# Designing an antibody Fv against Blr5474

The target is the Blr5474 protein from Bradyrhizobium: MKQSISLNAKLRWPDVKDHYVVLYEGHVIGNVHRSGDSWSWSISVPMGLPDWSVGNAASLHDGIKALGNAWAAILKSTSAERLQRAWDLERAAETRNTGFESNI

The starting Fv, with its heavy chain (HC) and light chain (LC) each numbered sequentially, is: VH: QVQLVQSGAEVKKPGSSVKVSCKASGYTFTNYEISWVRQAPGQGLEWIGGINTYSGKTNYNAKFQGRVTITVDKSTTTAYMELSSLRSEDTAVYFCARESRGYPHYTMDVWGQGTTVTVSS VL: DIQMTQSPSSLSASVGDRVTITCKASQSIDVFLAWYQQKPGKAPKFLIYAADERASGVPDRFSGSGSGTDFTLTISSLQPEDFATYFCQQDYSAPLTFGQGTKLEIK

Backbone model:
């Protein structure tokens, strides 16, 4: 059975046309950005992440698709309690002042 | 394997500059920020600054603002830290470190081996 | 700048002991605190993030707790390889700052 999840992608910065963040249910879960001749994707949710939660792709579309497949697999092995903990950390982080934009 | 390999030890005179390199391997360089941290002999750790390896944007500890320049070369997956107007109190081991991936954390999950910089006349 | 103050500065313990190290922030950092282990002549090793989340490969005997200004690292049963210096670090506000360290020595 193919699992379907709804993802949204948007530019991380309005002026930078080759760096996208990926959202799941309003939460930023990772990014896809151009790296040389290819695209790099990664998941960045604040929890333990497997080694295969990052990768490369030939195109933006393929990068988003690969990220989505990886996220679907992570969700399948993640309890609702652990996911809520990740969102609680995300919300707490909104008050931080690092003065520094992350690669996320 | 994920690895950060730094350039070798330096002995410098006061007033000069030092540039330390940090070669990353085993991961996608632009997915992770790089920080520089130093440790004077017998002392604790001091954050110097960091760089977004994708955009090249830097954030410096105000203590070092004006004396430090952090850069990256994406083609060689190498970060650099240059500290100018060296003084004896700049004698330390200088580390590069990869910041952990995982919003909302800027903790350092992989460290280089360290570069000893000795400033003496 | 947020100051991080560790207690004690050093402590002696035996293999099998339960050890607690504390870290206090000069203002609230919520849960944005990490712990590192450093052995002489080596780079720090990442142990804990977000106050209580173990990094990959870190043994269960290491645990963290706290929020706000007061944090603890607990080692439930000391092993020979645990004798090292431990640092806390806040990642709430730039500049990122570290505690002065706690040296854990064999008794």
């Amino acid at each position: 059975m193919k699992q379907s999840i709804s993802l949204n992608a948007k530019l991380r910065w309005p002026d930078v046309k080759d760096h996208y963040v990926v959202l799941y249910e309003g939460h930023v879960i990772g990014n896809v950005h151009r790296s040389g001749d290819s695209w790099s994707w990664s998941i960045s949710v604040p929890m333990g992440l497997p080694d295969w939660s990052v990768g490369n792709a030939a195109s933006l579309h393929d990068g988003i698709k690969a990220l989505g497949n990886a996220w679907a697999a992570i969700l399948k092995s993640t309890s609702a309690e652990r996911l809520q903990r990740a969102w609680d950390l995300e919300r707490a982080a909104e008050t931080r002042n690092t003065g520094f934009e992350s690669n996320i | 394997q994920v690895q950060l390999v730094q350039s070798g030890a330096e002995v410098k005179k006061p007033g000069s500059s030092v540039k330390v390199s940090c070669k990353a391997s085993g991961y996608t360089f632009t997915n992770y920020e790089i920080s520089w941290v130093r440790q004077a002999p017998g002392q604790g750790l001091e954050w110097i600054g960091g760089i977004n390896t994708y955009s090249g944007k830097t954030n410096y500890n105000a203590k070092f603002q004006g004396r430090v320049t952090i850069t990256v070369d994406k083609s060689t997956t190498t970060a650099y830290m240059e500290l100018s107007s060296l003084r004896s109190e700049d004698t330390a081991v200088y580390f590069c470190a990869r910041e952990s991936r995982g919003y909302p954390h800027y903790t350092m999950d992989v460290w280089g081996q360290g570069t000893t910089v000795t400033v003496s006349s | 700048d947020i100051q991080m103050t560790q207690s004690p500065s050093s402590l002696s313990a035996s293999v099998g002991d339960r050890v607690t190290i504390t870290c206090k922030a000069s203002q609230s950092i919520d849960v944005f605190l990490a712990w590192y282990q450093q052995k002489p002549g080596k780079a720090p090793k990442f142990l804990i993030y977000a106050a209580d989340e173990r990094a990959s490969g870190v043994p269960d005997r290491f645990s963290g707790s706290g929020s706000g200004t007061d944090f603890t690292l607990t080692i439930s049963s000391l092993q020979p390889e645990d004798f090292a210096t431990y640092f806390c670090q806040q990642d709430y506000s730039a500049p990122l700052t570290f505690g002065q360290g706690t040296k854990l020595e064999i008794k």

Every structure and binding effect described here is a computed prediction, not a measurement.

## The heavy-chain loops and their light-chain partners

Trial 1. How do HC Asn52Gln, HC Gly102Asn and LC Asp91Thr change binding?

Result: They boost predicted binding, and this variant becomes the working design. In CDR-H3, HC Asn102 hydrogen-bonds to the backbone of target Met47, where glycine only grazed the target. In CDR-H2, HC Gln52 trades hydrogen bonds to target Glu101, Ser102 and Asn103 for packing against Phe100. LC Thr91 keeps the backbone bond to target Arg96. No single mutation can take the credit.

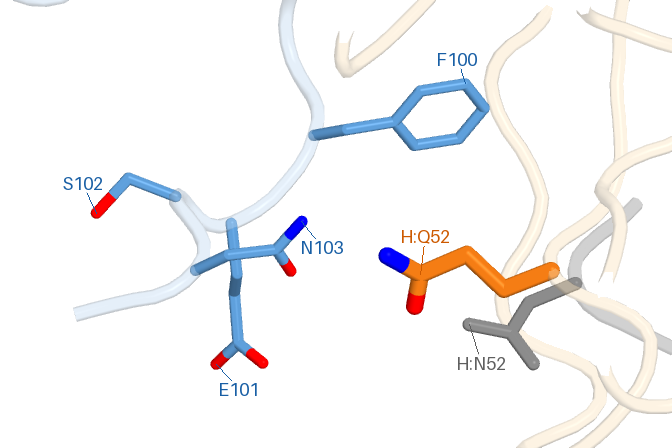
HC Asn52Gln, with the old side chain gray, the new one orange and target residues Phe100 to Asn103 blue. Each close-up shows one of several predicted models, with close polar atoms joined by dashes; the description keeps to bonds found in a majority of the models.

Trial 2. Is HC Arg101Gly with LC Glu53Asp an improvement or a regression?

Result: A large predicted regression. In CDR-H3, HC Arg101 hydrogen-bonds to target Ile43, Ser44 and Ser53 and rests against Val54, whereas glycine only brushes Ser44. In CDR-L2, LC Asp53 keeps the salt bridges to target Arg82 and Arg85, so the missing HC arginine is the likelier cause.

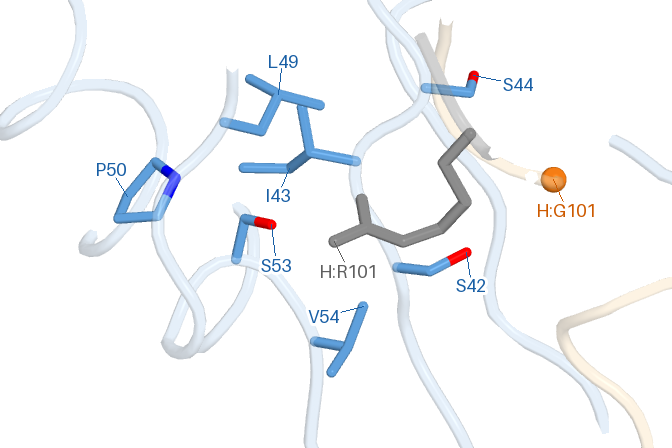
HC Arg101Gly beside target Ile43, Ser44, Ser53 and Val54.

Trial 3. Would you keep or drop a variant with HC Arg101Pro, Asn102Asp and Pro104Phe?

Result: Drop it; predicted binding suffers badly. The variant cannot be placed reliably on the target, so its contacts are unknown. Replacing two hydrogen-bonding side chains while moving a proline could plausibly disrupt CDR-H3.

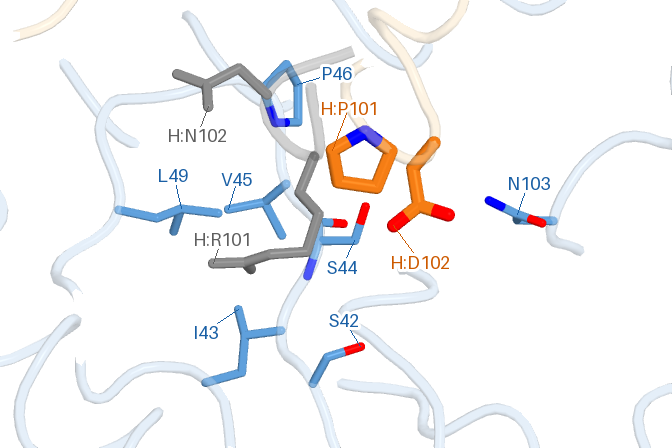
HC Arg101Pro and Asn102Asp, laid onto the earlier design's pose, near target Ser42 to Pro46.

Trial 4. Do LC Val31Ile and Glu53Trp make the working design bind more tightly?

Result: No, it is predicted to bind far less tightly, and no dependable binding mode emerges. LC Val31, in CDR-L1, only skims target Leu89, while LC Glu53 pairs with target Arg82 and Arg85. Putting a bulky, neutral ring in place of that negative charge is the more probable problem.

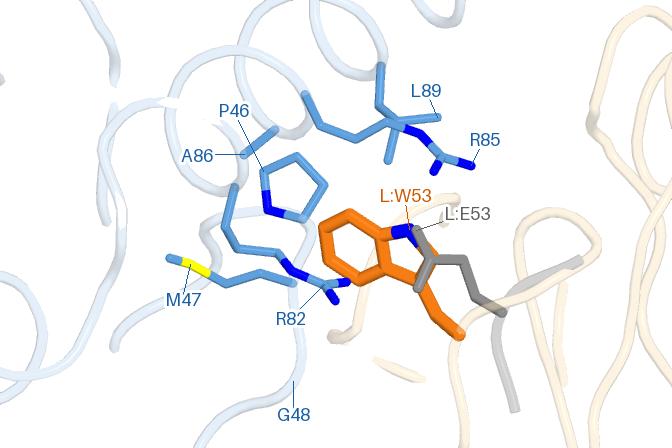
LC Glu53Trp near target Arg82, Arg85 and Leu89.

Trial 5. Is HC Arg101Pro with Asn102Gly worth synthesizing for tighter binding?

Result: No, it is expected to bind worse. The HC Arg101 network and the HC Asn102 bond to target Met47 give way to faint contact around target Ser44. Neither proline nor glycine has a side chain that can donate a hydrogen bond.

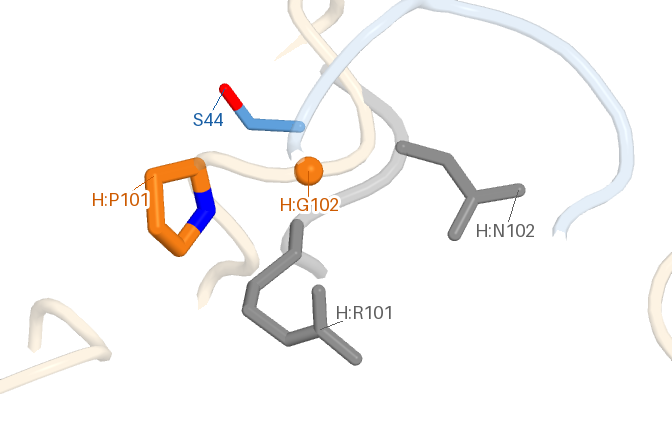
HC Arg101Pro and Asn102Gly near target Ser44, with the old binder laid onto the new pose.

Trial 6. Do HC Gln52Phe, HC Asn102Phe and LC Phe32Asp make a better binder?

Result: No, a much poorer one is predicted, with no trustworthy structure to inspect. In the working design, LC Phe32 of CDR-L1 lies against target Ala92, Ala93 and Arg96. A small, charged aspartate probably covers those alanines poorly, though either HC mutation could also contribute.

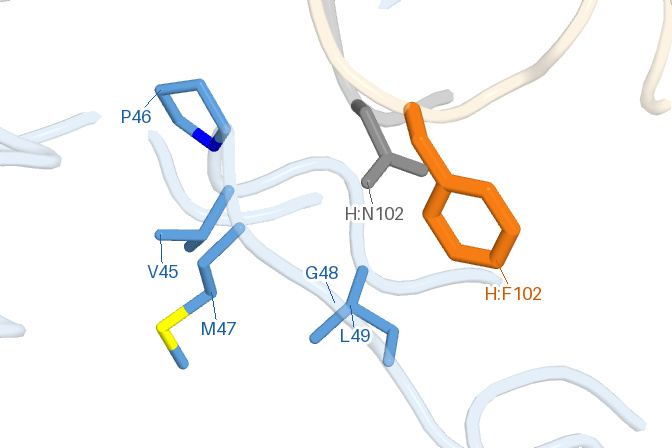
HC Asn102Phe beside target residues Val45 to Leu49.

## CDR-L3 and the surface around target Arg96

Trial 7. What do HC Asn102Phe and LC Tyr92Phe do to binding?

Result: They erode predicted binding. In CDR-L3, LC Phe92 preserves the packing against target Arg96 and the backbone bond with Asn97, and adds contact with Thr95. HC Phe102 meets target Pro46 but gives up the bond to Met47, which looks like the costlier exchange.

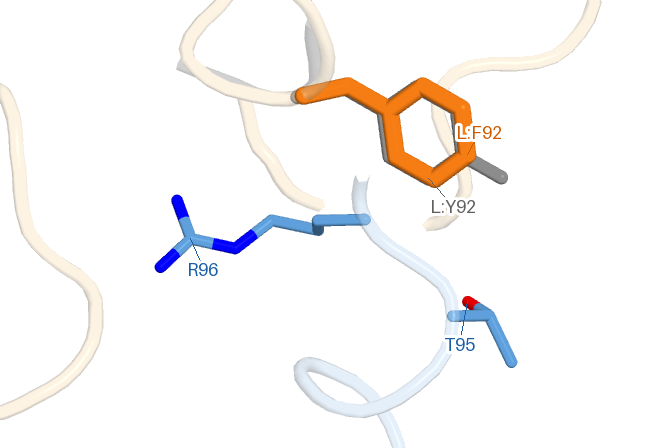
LC Tyr92Phe beside target Thr95 and Arg96.

Trial 8. Is LC Tyr49Lys with Ser93Gly a step forward or back?

Result: A large step back in modelled binding. LC Ser93 hydrogen-bonds to the backbone of target Asn97, and glycine loses that bond. The framework residue LC Tyr49 lightly touches target Met47, Gly48 and Arg82, while lysine finds no stable partner. Its positive charge may also be unwelcome near that arginine.

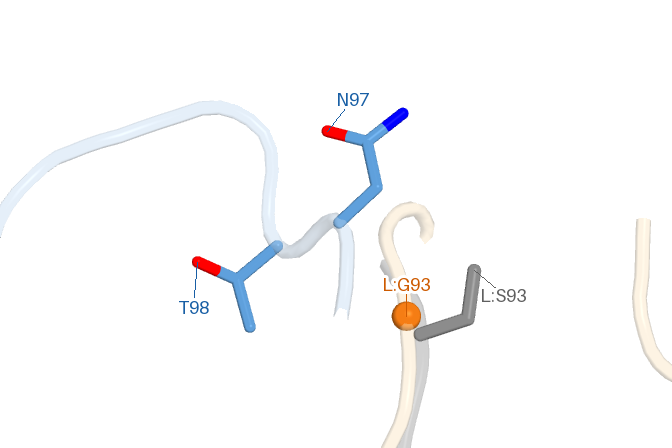
LC Ser93Gly beside target Asn97 and Thr98.

Trial 9. Should HC Tyr32His with His105Thr be kept or dropped?

Result: Keep it; predicted binding improves, and both mutations join the working design. In CDR-H3, HC Thr105 hydrogen-bonds to target Arg96, which histidine hardly reached. HC position 32, in CDR-H1, makes no consistent contact before or after. The new bond is thus the likeliest explanation, although it is not tested alone.

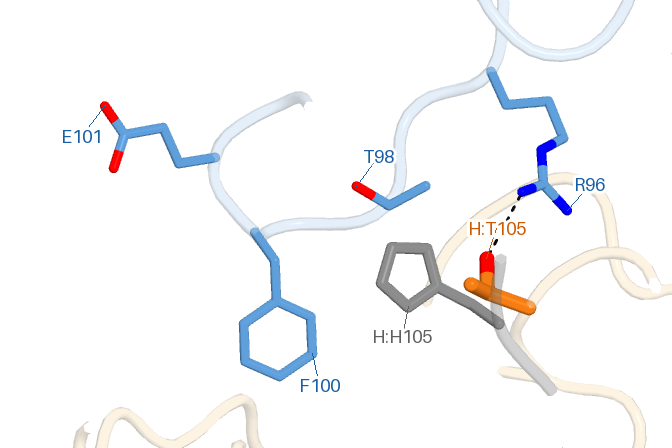
HC His105Thr near target Arg96, Thr98 and Phe100.

Trial 10. Does a variant with HC Thr30Tyr, HC Tyr106Gln and LC Tyr49Trp bind more tightly?

Result: No, it is predicted to bind about as tightly, so the working design stays. HC Tyr30 loses the hydrogen bond to target His33, and HC Gln106 loses both the bond to target Thr98 and the packing against Phe100. LC Trp49 settles against target Pro46 and Met47, perhaps offsetting those losses.

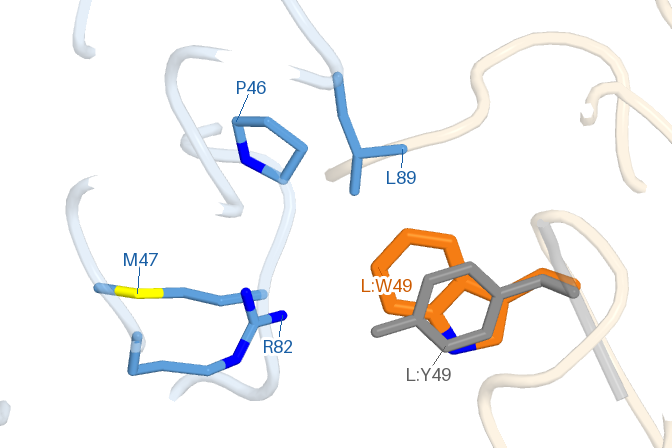
LC Tyr49Trp near target Pro46, Met47, Arg82 and Leu89.

## The heavy chain along the target's tail and strands

Trial 11. If tighter binding is the goal, is HC Gln52Asn with Asn102Gly worth making?

Result: No, restoring these two starting residues weakens predicted binding. HC Asn52 recovers its bonds to target Glu101, Ser102 and Asn103, but HC Gly102 loses the bonds to target Met47 and the packing against Leu49. This suggests that the HC Asn102 contacts are the more valuable set.

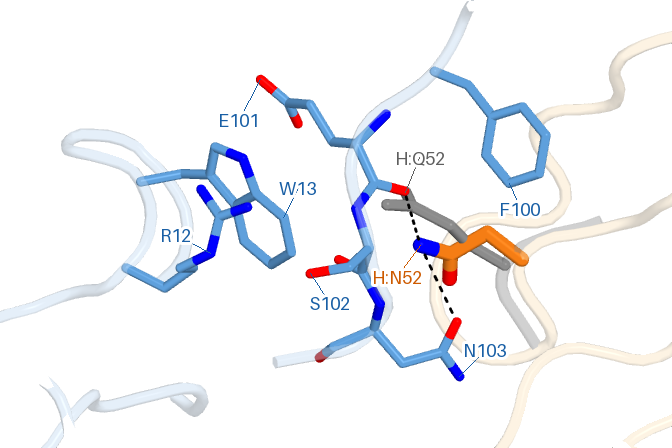
HC Gln52Asn near target Trp13 and Phe100 to Asn103.

Trial 12. Is the HC Asn31Asp and Tyr106Trp variant a better binder than the working design?

Result: No, it is predicted to be poorer. In CDR-H1, HC Asp31 turns a loose contact into a hydrogen bond with target Ser40. In CDR-H3, HC Trp106 still touches target Thr98 but loses the bond to its backbone and the contact with Phe100. Tyrosine's smaller, hydroxyl-bearing ring seems to fit better.

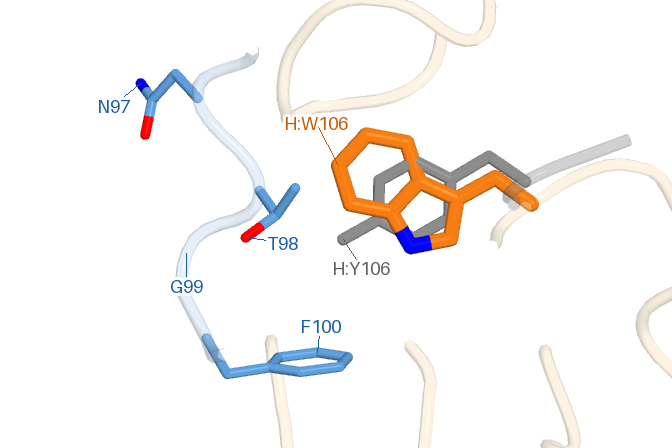
HC Tyr106Trp beside target residues Asn97 to Phe100.

Trial 13. How does binding respond to HC Glu33Tyr with Gln52Asn?

Result: Predicted binding strengthens, and both mutations are carried forward. Where glutamate only leaned on target Phe100, HC Tyr33 of CDR-H1 also packs against target Ile104 and hydrogen-bonds to the Glu101 backbone. HC position 52 shifts its contact from target Phe100 to Ile104. A ring with a polar tip plausibly suits this mix of greasy side chains and exposed backbone.

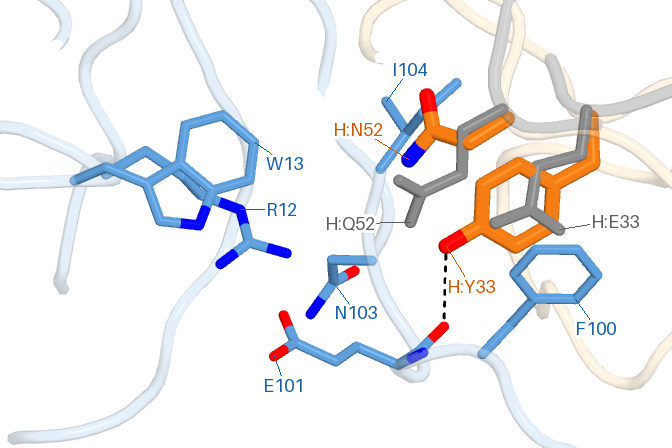
HC Glu33Tyr and Gln52Asn near target Phe100, Glu101 and Ile104.

Trial 14. Do HC Asn31Gln and Tyr103Trp amount to an improvement or a regression?

Result: A predicted improvement, and both enter the working design. HC Asn31 bonded only to target Ser40. The longer glutamine also bonds to target Asn31 and Ser42 and packs against His33 and Ser42. In CDR-H3, the broader HC Trp103 keeps contact with target Leu89 and adds Pro46. Extra reach may help at both sites.

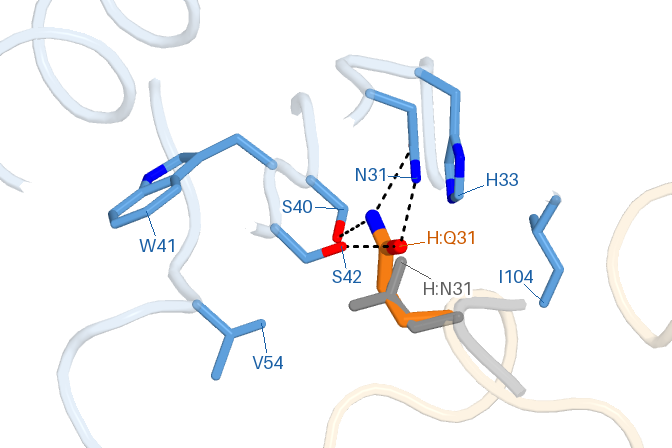
HC Asn31Gln beside target Asn31, His33, Ser40 and Ser42.

Trial 15. Would you keep or drop HC Ile51Val with Asn52Pro?

Result: Drop it; computed binding suffers. These CDR-H2 positions scarcely touch the target before or after, so their own contacts do not explain the loss. Proline may reshape the loop: HC Tyr33 loses target Ile104, and HC Asn59 loses target Thr98 and Gly99, though some new packing appears elsewhere.

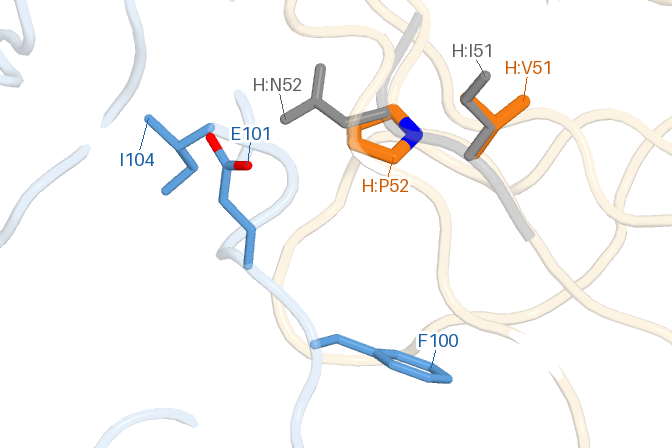
HC Asn52Pro and Ile51Val near target Phe100, Glu101 and Ile104.

Trial 16. Do HC Gln31Ser and Arg101Pro tighten binding?

Result: No, modelled binding is far weaker. Serine appears too short to keep the HC Gln31 bonds to target Asn31, Ser40 and Ser42, and proline forfeits the HC Arg101 bonds to target Ile43 and Ser53. Only glancing contacts remain at either position.

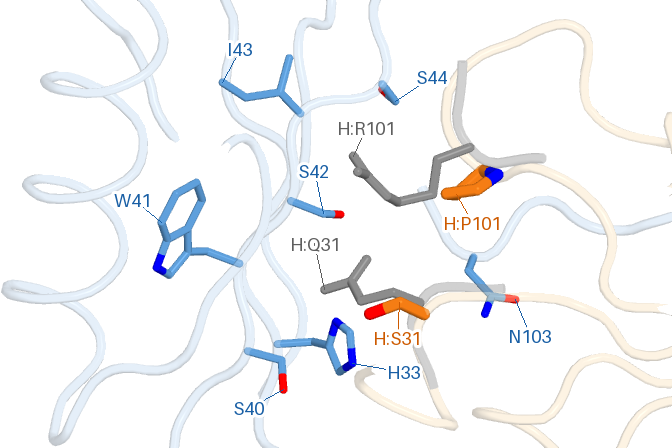
HC Gln31Ser and Arg101Pro near target His33 and Ser40 to Ser44.

## The whole interface

The best design comes from trial 14 and is predicted to bind far better than the start, with a confidently modelled interface. It carries HC Asn31Gln, Tyr32His, Glu33Tyr, Gly102Asn, Tyr103Trp and His105Thr, plus LC Asp91Thr.

Its sequence is: VH: QVQLVQSGAEVKKPGSSVKVSCKASGYTFTQHYISWVRQAPGQGLEWIGGINTYSGKTNYNAKFQGRVTITVDKSTTTAYMELSSLRSEDTAVYFCARESRNWPTYTMDVWGQGTTVTVSS VL: DIQMTQSPSSLSASVGDRVTITCKASQSIDVFLAWYQQKPGKAPKFLIYAADERASGVPDRFSGSGSGTDFTLTISSLQPEDFATYFCQQTYSAPLTFGQGTKLEIK

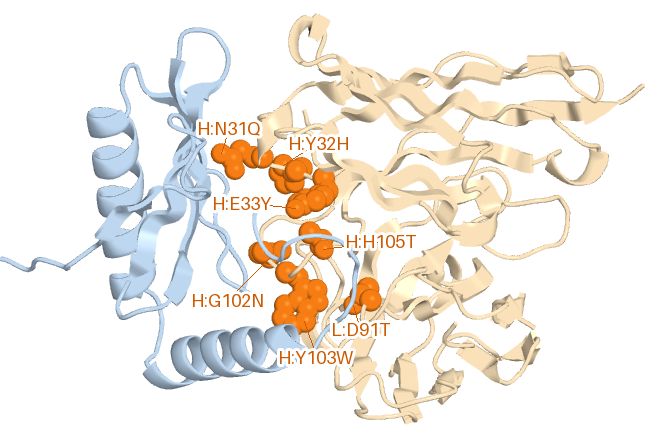
The final complex, with the target pale blue, the binder pale orange and side chains that differ from the start as orange spheres.

Along the target's strands and the adjoining loop, the predictions favor hydrogen-bond donors with enough reach: HC Gln31, Arg101 and Asn102. They favor aromatic rings on the nonpolar patches, with HC Tyr33 and Tyr106 against target Phe100, HC Trp103 against target Pro46 and Leu89, and LC Phe32 over target Ala92 and Ala93. They also favor an acid at LC position 53, facing target Arg82 and Arg85, and small hydroxyl side chains at HC 105 and LC 93, near target Arg96 and Asn97.

Because the mutations come in groups, these preferences are inferences. The most consistent warning is against replacing HC Arg101 with glycine or proline, or giving up HC Asn102, since every such variant is predicted to bind worse. With less evidence, the predictions also discourage proline at HC 52, aspartate at LC 32 and a bulky neutral residue at LC 53.